Mutating an antibody Fv against the UPF0235 protein H0W35_04040

The target was the UPF0235 protein H0W35_04040 from an Actinomycetes bacterium, or possibly one domain of it: MEGPSTRLRLRVSPGAPRSEIVGSHGEAWKVRVAAAPESGKANRAVADLLAATFEIPRARITIVNGKTSRDKTVVVEGLTSEVAGERLSVPAGAR

The starting binder was an antibody Fv: VH: QVQLVQSGAEVKKPGSSVKVSCKASGYTITDYPTHWVRQAPGQGLEWIGYIYADSGIFEYNQKFKDKATITADESTNTAYMELSSLRSEDTAVYYCARRSPALDYWGQGTLVTVSS VL: DIQMTQSPSTLSASVGDRVTITCSASSSKLPVHWYQQKPGKAPKLLIYTTNKLQSGVPARFSGSGSGTEFTLTISSLQPDDFATYYCHQNNIYQSTFGQGTKVEVK

All the structures and binding outcomes here were predicted by computation, and none was measured. I'll call the antibody's heavy and light chains HC and LC, and number each sequentially.

The site centered on a target helix carrying Asp48 and Ala52. HC Tyr52, Ser55 and Ile57, in CDR-H2, lay against that helix, as did LC Ile92. Around it, HC Asp31, Asp54 and Glu59 paired with target arginines, while CDR-L1 reached a second helix at target Glu86 and Arg87. Each variant was compared with the best design so far, which I'll call the template.

We begin in CDR-H1, with HC Ile29 to Leu. The isoleucine had no consistent contact with the target. The mutation was predicted to be neutral, and the template stayed. Leucine made no lasting contact either, which may explain the indifference, although HC Tyr52 lost its hydrogen bond to the backbone of target Ala52.

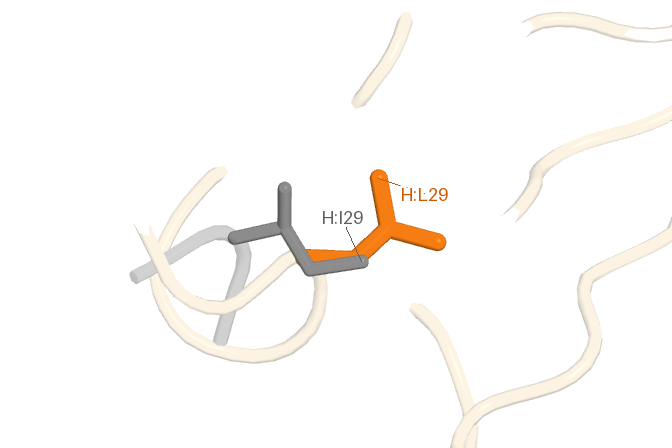
HC Ile29 to Leu, with the old side chain gray and the new one orange; target residues, blue in close-ups, are too distant to appear here. These views use one predicted model apiece and draw its polar contacts as dashes; the text follows the consensus of the predictions, so the two can differ.

In CDR-H3, HC Arg99 to Glu reversed the charge of a residue that only grazed target Ala51 and Ala52. Predicted binding was far weaker. The variant could not be placed reliably on the target, so there were no new contacts to read. One possibility is that the glutamate was repelled by nearby target Glu55.

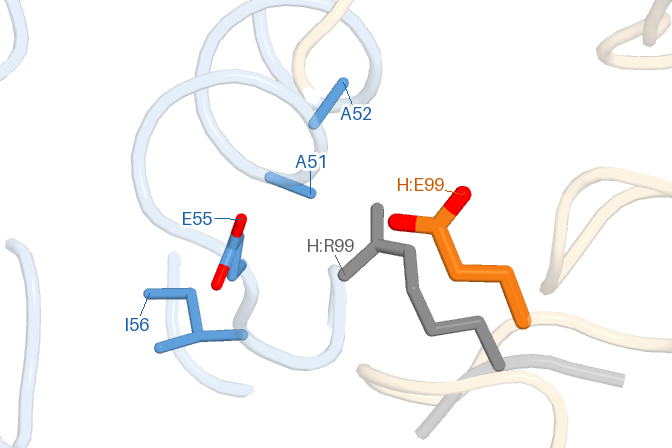
HC Arg99 to Glu, with target Ala51, Ala52, Glu55 and Ile56.

HC Ser55 to Glu changed a CDR-H2 residue that rested against target Asp48 and hydrogen-bonded to it. The calculation strongly disfavored this and gave no trustworthy complex. A longer, negative side chain would probably both crowd the site and repel that aspartate.

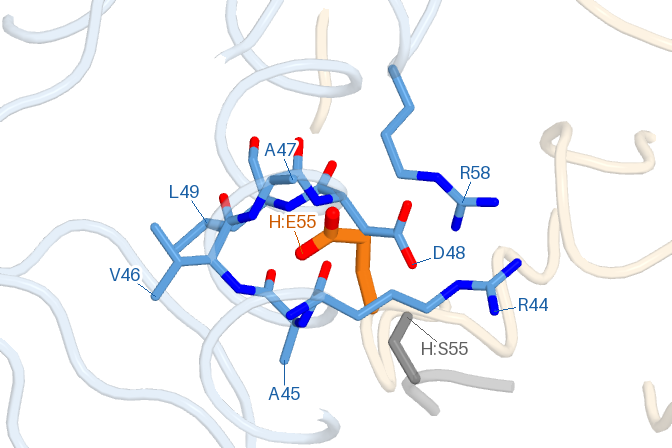
HC Ser55 to Glu, overlaid on the template's pose, with target residues including Arg44, Asp48 and Arg58.

LC Tyr93 to Trp enlarged a CDR-L3 ring that lay against target Val90 and Arg95. It was computed to be highly unfavorable. The binding geometry was left uncertain, so I can only suggest that the bulkier indole did not fit where the tyrosine had.

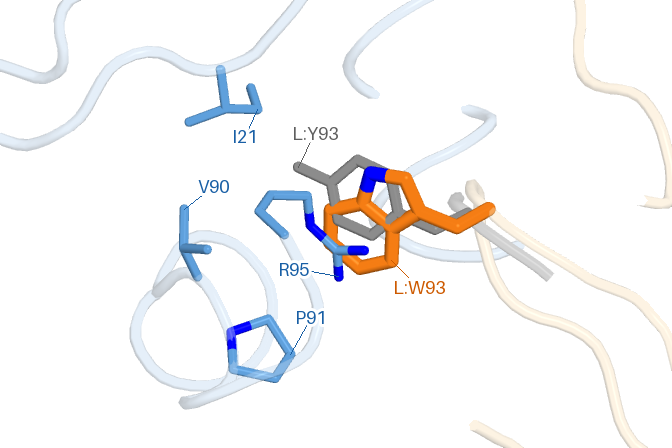
LC Tyr93 to Trp, with target Ile21, Val90, Pro91 and Arg95.

HC Ser100 to Gly removed a CDR-H3 side chain that just brushed target Pro57. Predicted binding was far stronger, and this variant became the template. The glycine itself scarcely met target Glu55, but neighboring HC Arg99 gained a hydrogen bond to the backbone of target Ala51. HC Ser55 now reached target Arg44, HC Ile57 traded target Ser19 and Leu49 for Ala45, and LC Tyr93 left target Val90. Glycine's small size and flexible backbone may have let the loop settle better.

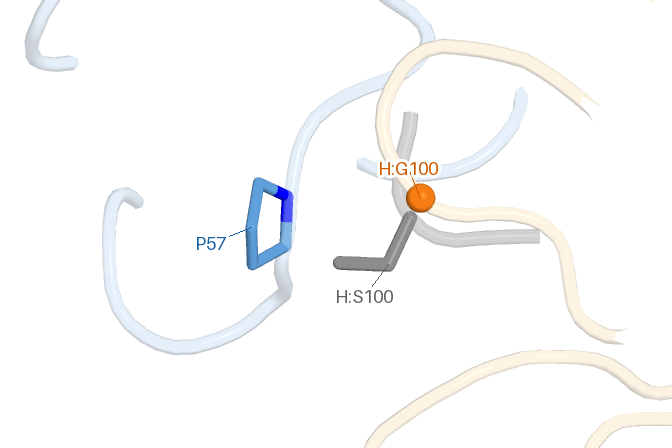
HC Ser100 to Gly, with target Pro57.

HC Asp54 to Ser took a charge out of CDR-H2. The aspartate lay against target Arg44 and formed salt bridges with it and Arg58, though it also sat near the like-charged target Asp48. The variant was far inferior by the score. Serine held no steady contact, and among other shifts HC Tyr52 lost its hydrogen bond. In this template, attraction to the arginines apparently outweighed any repulsion.

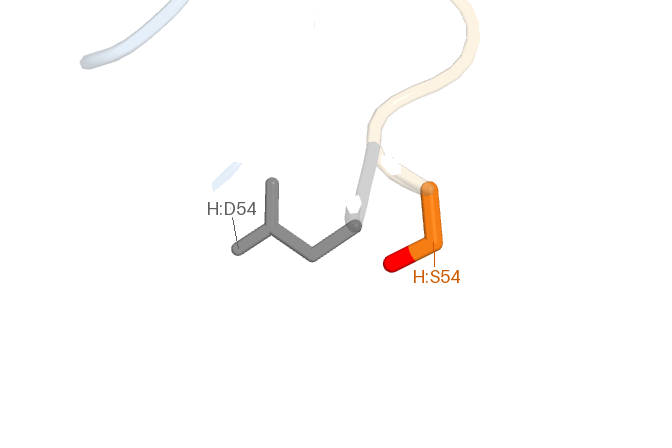
HC Asp54 to Ser, with the old binder overlaid on the new pose and no target residue near enough to draw.

HC Ile57 to Leu moved the branch point of a CDR-H2 side chain that touched target Ala45 and Asp48. This was predicted to be beneficial, and it joined HC Gly100 in the template. Leucine kept only the Asp48 contact, while LC Lys29 gained one with target Val90. Its shape may have seated the Fv better, but the contacts don't clearly explain the gain.

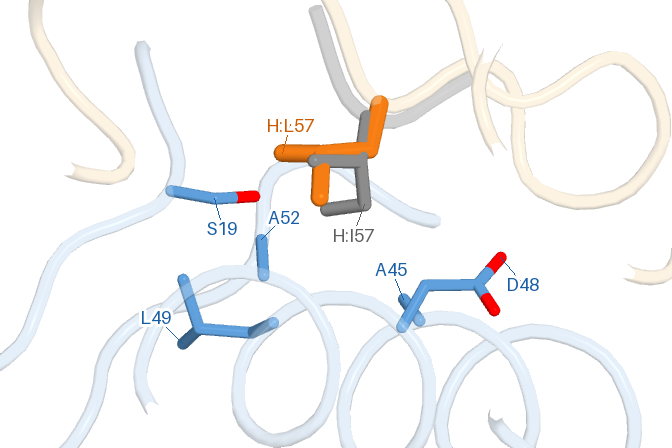
HC Ile57 to Leu, with target Ser19, Ala45, Asp48, Leu49 and Ala52.

In CDR-H1, HC Tyr32 to Arg replaced a ring that rested on target Pro57. The mutation was predicted to be strongly deleterious. Arginine hardly reached the proline, and CDR-H2 lost interactions too, including the salt bridge from HC Asp54 to target Arg58. Aromatic faces pack well against proline, and a flexible, charged chain was probably a poor substitute.

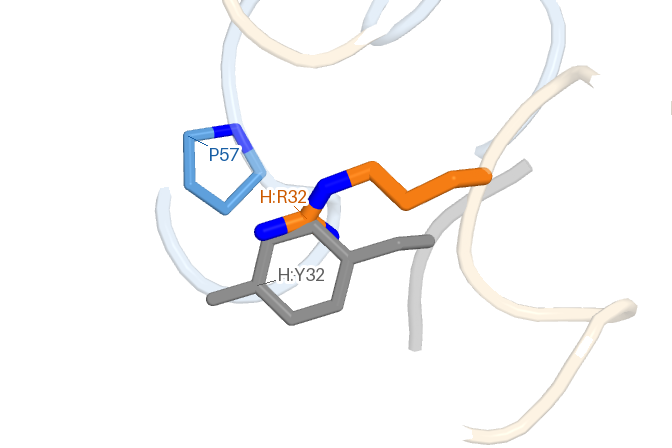
HC Tyr32 to Arg, with target Pro57.

LC Leu30 to Val shortened a CDR-L1 residue in contact with target Val90. Predicted binding was about the same, so the leucine stayed. Valine made no stable contact, and LC Lys29 also left Val90, while HC Leu57 picked up target Leu49. This packing in CDR-L1 seemed to be either dispensable or offset elsewhere.

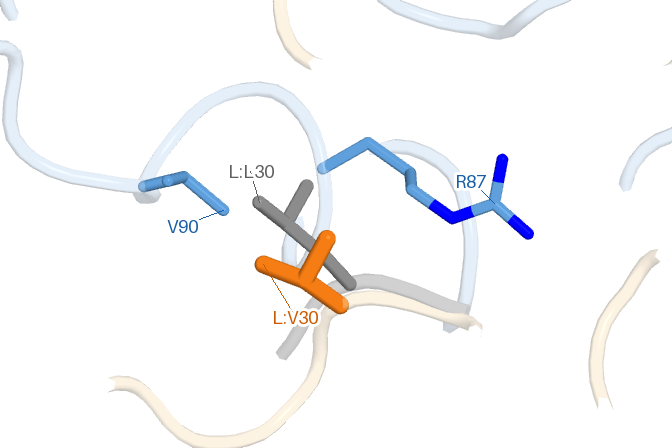
LC Leu30 to Val, with target Arg87 and Val90.

HC Asp54 to Arg returned to the CDR-H2 aspartate, which now leaned on target Arg44 and formed a salt bridge with Arg58. The change was computed to be very unfavorable, and no dependable arrangement of the complex emerged. Like serine, arginine removed the negative charge, and it presumably added repulsion from the target's arginines.

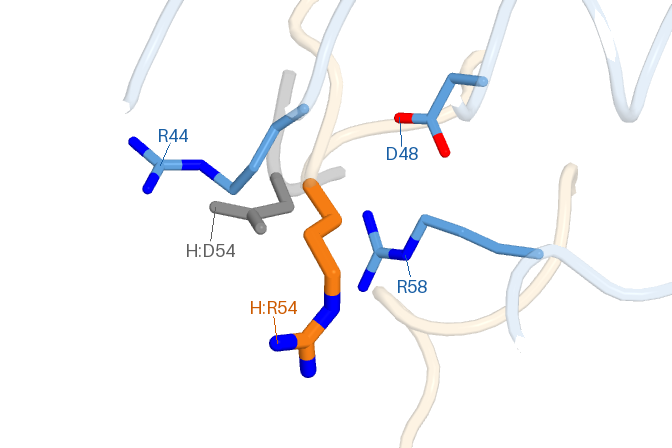
HC Asp54 to Arg, overlaid on the template's pose, with target Arg44, Asp48 and Arg58.

HC Gly100 to Arg put a long, positive side chain where CDR-H3 lightly touched target Glu55. The calculation heavily disfavored it. The arginine found no steady partner, and although HC Pro101 came against Glu55, HC Arg99 lost its hydrogen bond to target Ala51. With glycine ahead of both serine and arginine, this position probably needed minimal bulk or backbone freedom.

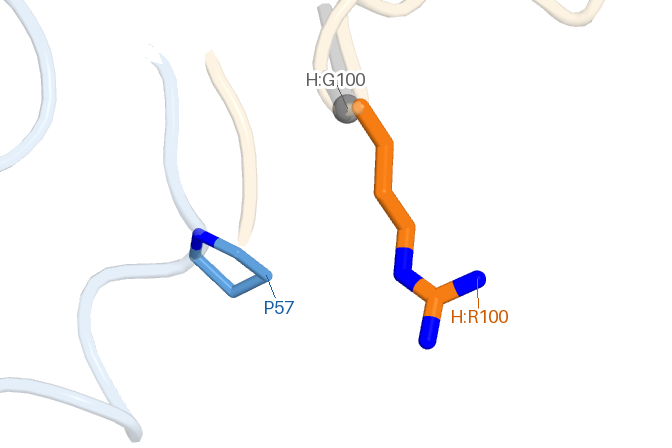
HC Gly100 to Arg, with target Pro57.

HC Thr30 to Ser trimmed a CDR-H1 residue whose backbone hydrogen-bonded to target Arg58. The two designs were about level by the score, and threonine was kept. Serine made the same bond, which plausibly had no need of the methyl group. Elsewhere, target Arg95 exchanged a salt bridge with HC Glu59 for contact with HC Gln62.

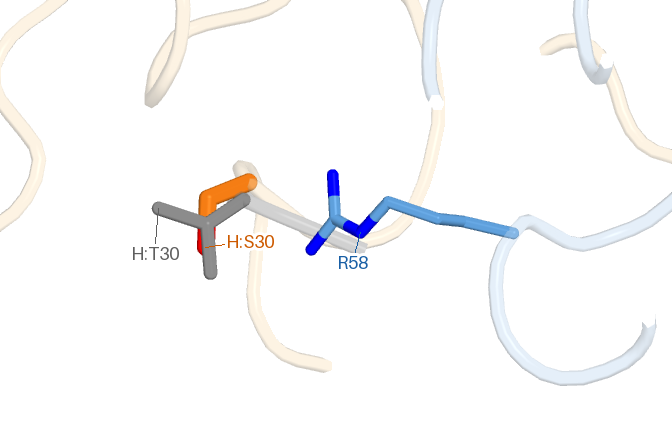
HC Thr30 to Ser, with target Arg58.

HC Tyr52 to Phe removed a hydroxyl in CDR-H2. The tyrosine covered target Asp48 and Ala52 and hydrogen-bonded to the Ala52 backbone. The calculation favored the mutation, and it entered the template. Phenylalanine kept the packing without the bond. HC Asp54 lost its salt bridge to target Arg58, and HC Ser55 left target Arg44 and Ala45. In exchange, the backbones of HC Ser55 and Gly56 hydrogen-bonded to target Ser19, and HC Leu57 packed against it. Releasing the hydroxyl's hold may have let the loop shift toward Ser19.

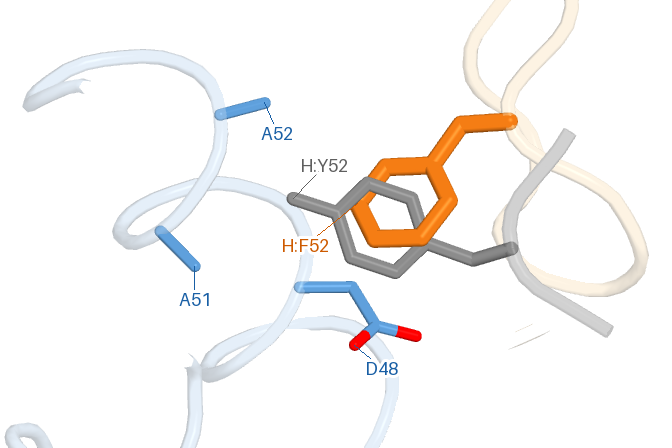
HC Tyr52 to Phe, with target Asp48, Ala51 and Ala52.

HC Pro33 to Gly altered a CDR-H1 residue with no persistent target contact. Predicted binding was much weaker. Glycine did not engage the target either, and HC Leu57 came away from target Ser19. That seems too little to explain the drop, so perhaps proline's rigidity had been holding CDR-H1 in shape.

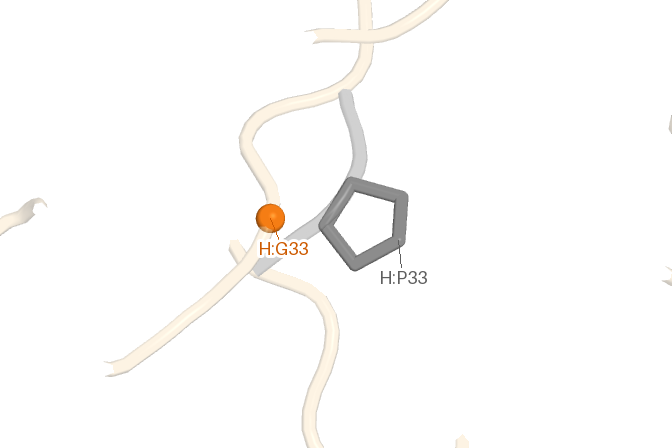
HC Pro33 to Gly, with no target residue close enough to show.

Next door, HC Thr34 to Met lengthened another residue without a regular partner on the target. This variant was inferior by the score. Methionine likewise had no partner, but CDR-H2 lost its contacts with target Ser19, and HC Asp54 was again near target Arg58 and Asp48. The larger side chain may have repositioned the loops indirectly.

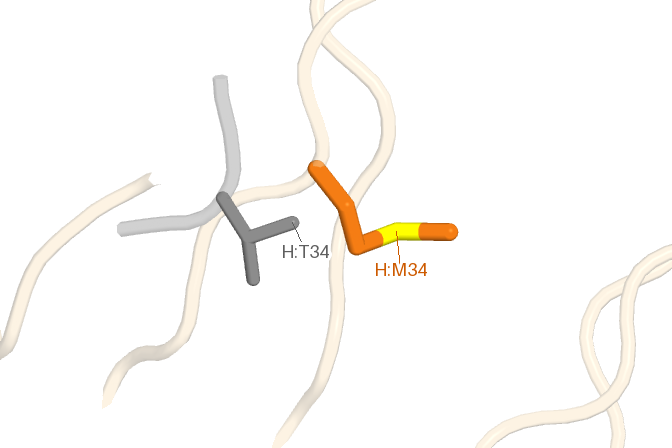
HC Thr34 to Met, with no target residue within drawing range.

The best design therefore carried HC Ser100 to Gly, Ile57 to Leu and Tyr52 to Phe. Its interface was modelled with confidence, and its predicted binding was far stronger than at the start.

Here is its sequence: VH: QVQLVQSGAEVKKPGSSVKVSCKASGYTITDYPTHWVRQAPGQGLEWIGYIFADSGLFEYNQKFKDKATITADESTNTAYMELSSLRSEDTAVYYCARRGPALDYWGQGTLVTVSS VL: DIQMTQSPSTLSASVGDRVTITCSASSSKLPVHWYQQKPGKAPKLLIYTTNKLQSGVPARFSGSGSGTEFTLTISSLQPDDFATYYCHQNNIYQSTFGQGTKVEVK

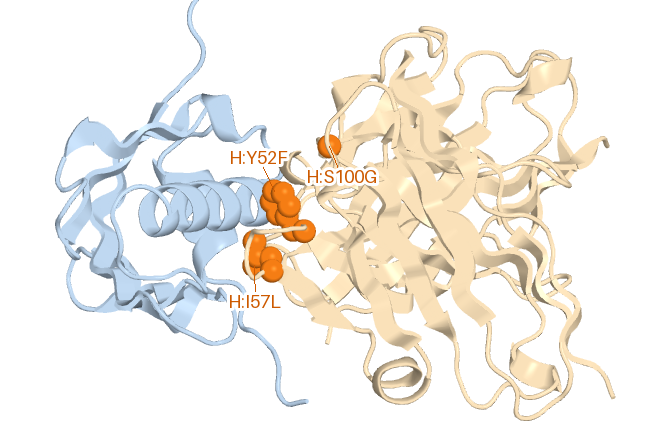
The whole final complex, with the target pale blue, the binder pale orange and the side chains that differ from the start as orange spheres.

So what did this target want? The predictions favored nonpolar packing along its central helix, with HC Phe52 on target Asp48 and Ala52, HC Leu57 on target Leu49 and a small HC Ser55 beside Asp48. They favored a CDR-H2 backbone bonded to target Ser19, even at the cost of a salt bridge.

Around that core, the favored design matched charges. HC Asp31 and Glu59 met target Arg58 and Arg18, and HC Arg99 met target Glu55, which also hydrogen-bonded to LC His33 and Asn90. Of these positions, only HC 99 was tested. Aspartate was preferred at HC 54 in the earlier templates, although it had no steady contact in the final complex.

The predictions also favored tyrosine at HC 32 and LC 93, and, probably for loop shape, glycine at HC 100, proline at HC 33 and threonine at HC 34. They argued against glutamate at HC 55 or 99, arginine at HC 32, 54 or 100, extra bulk at LC 93, and assuming that a residue with little target contact was free to change.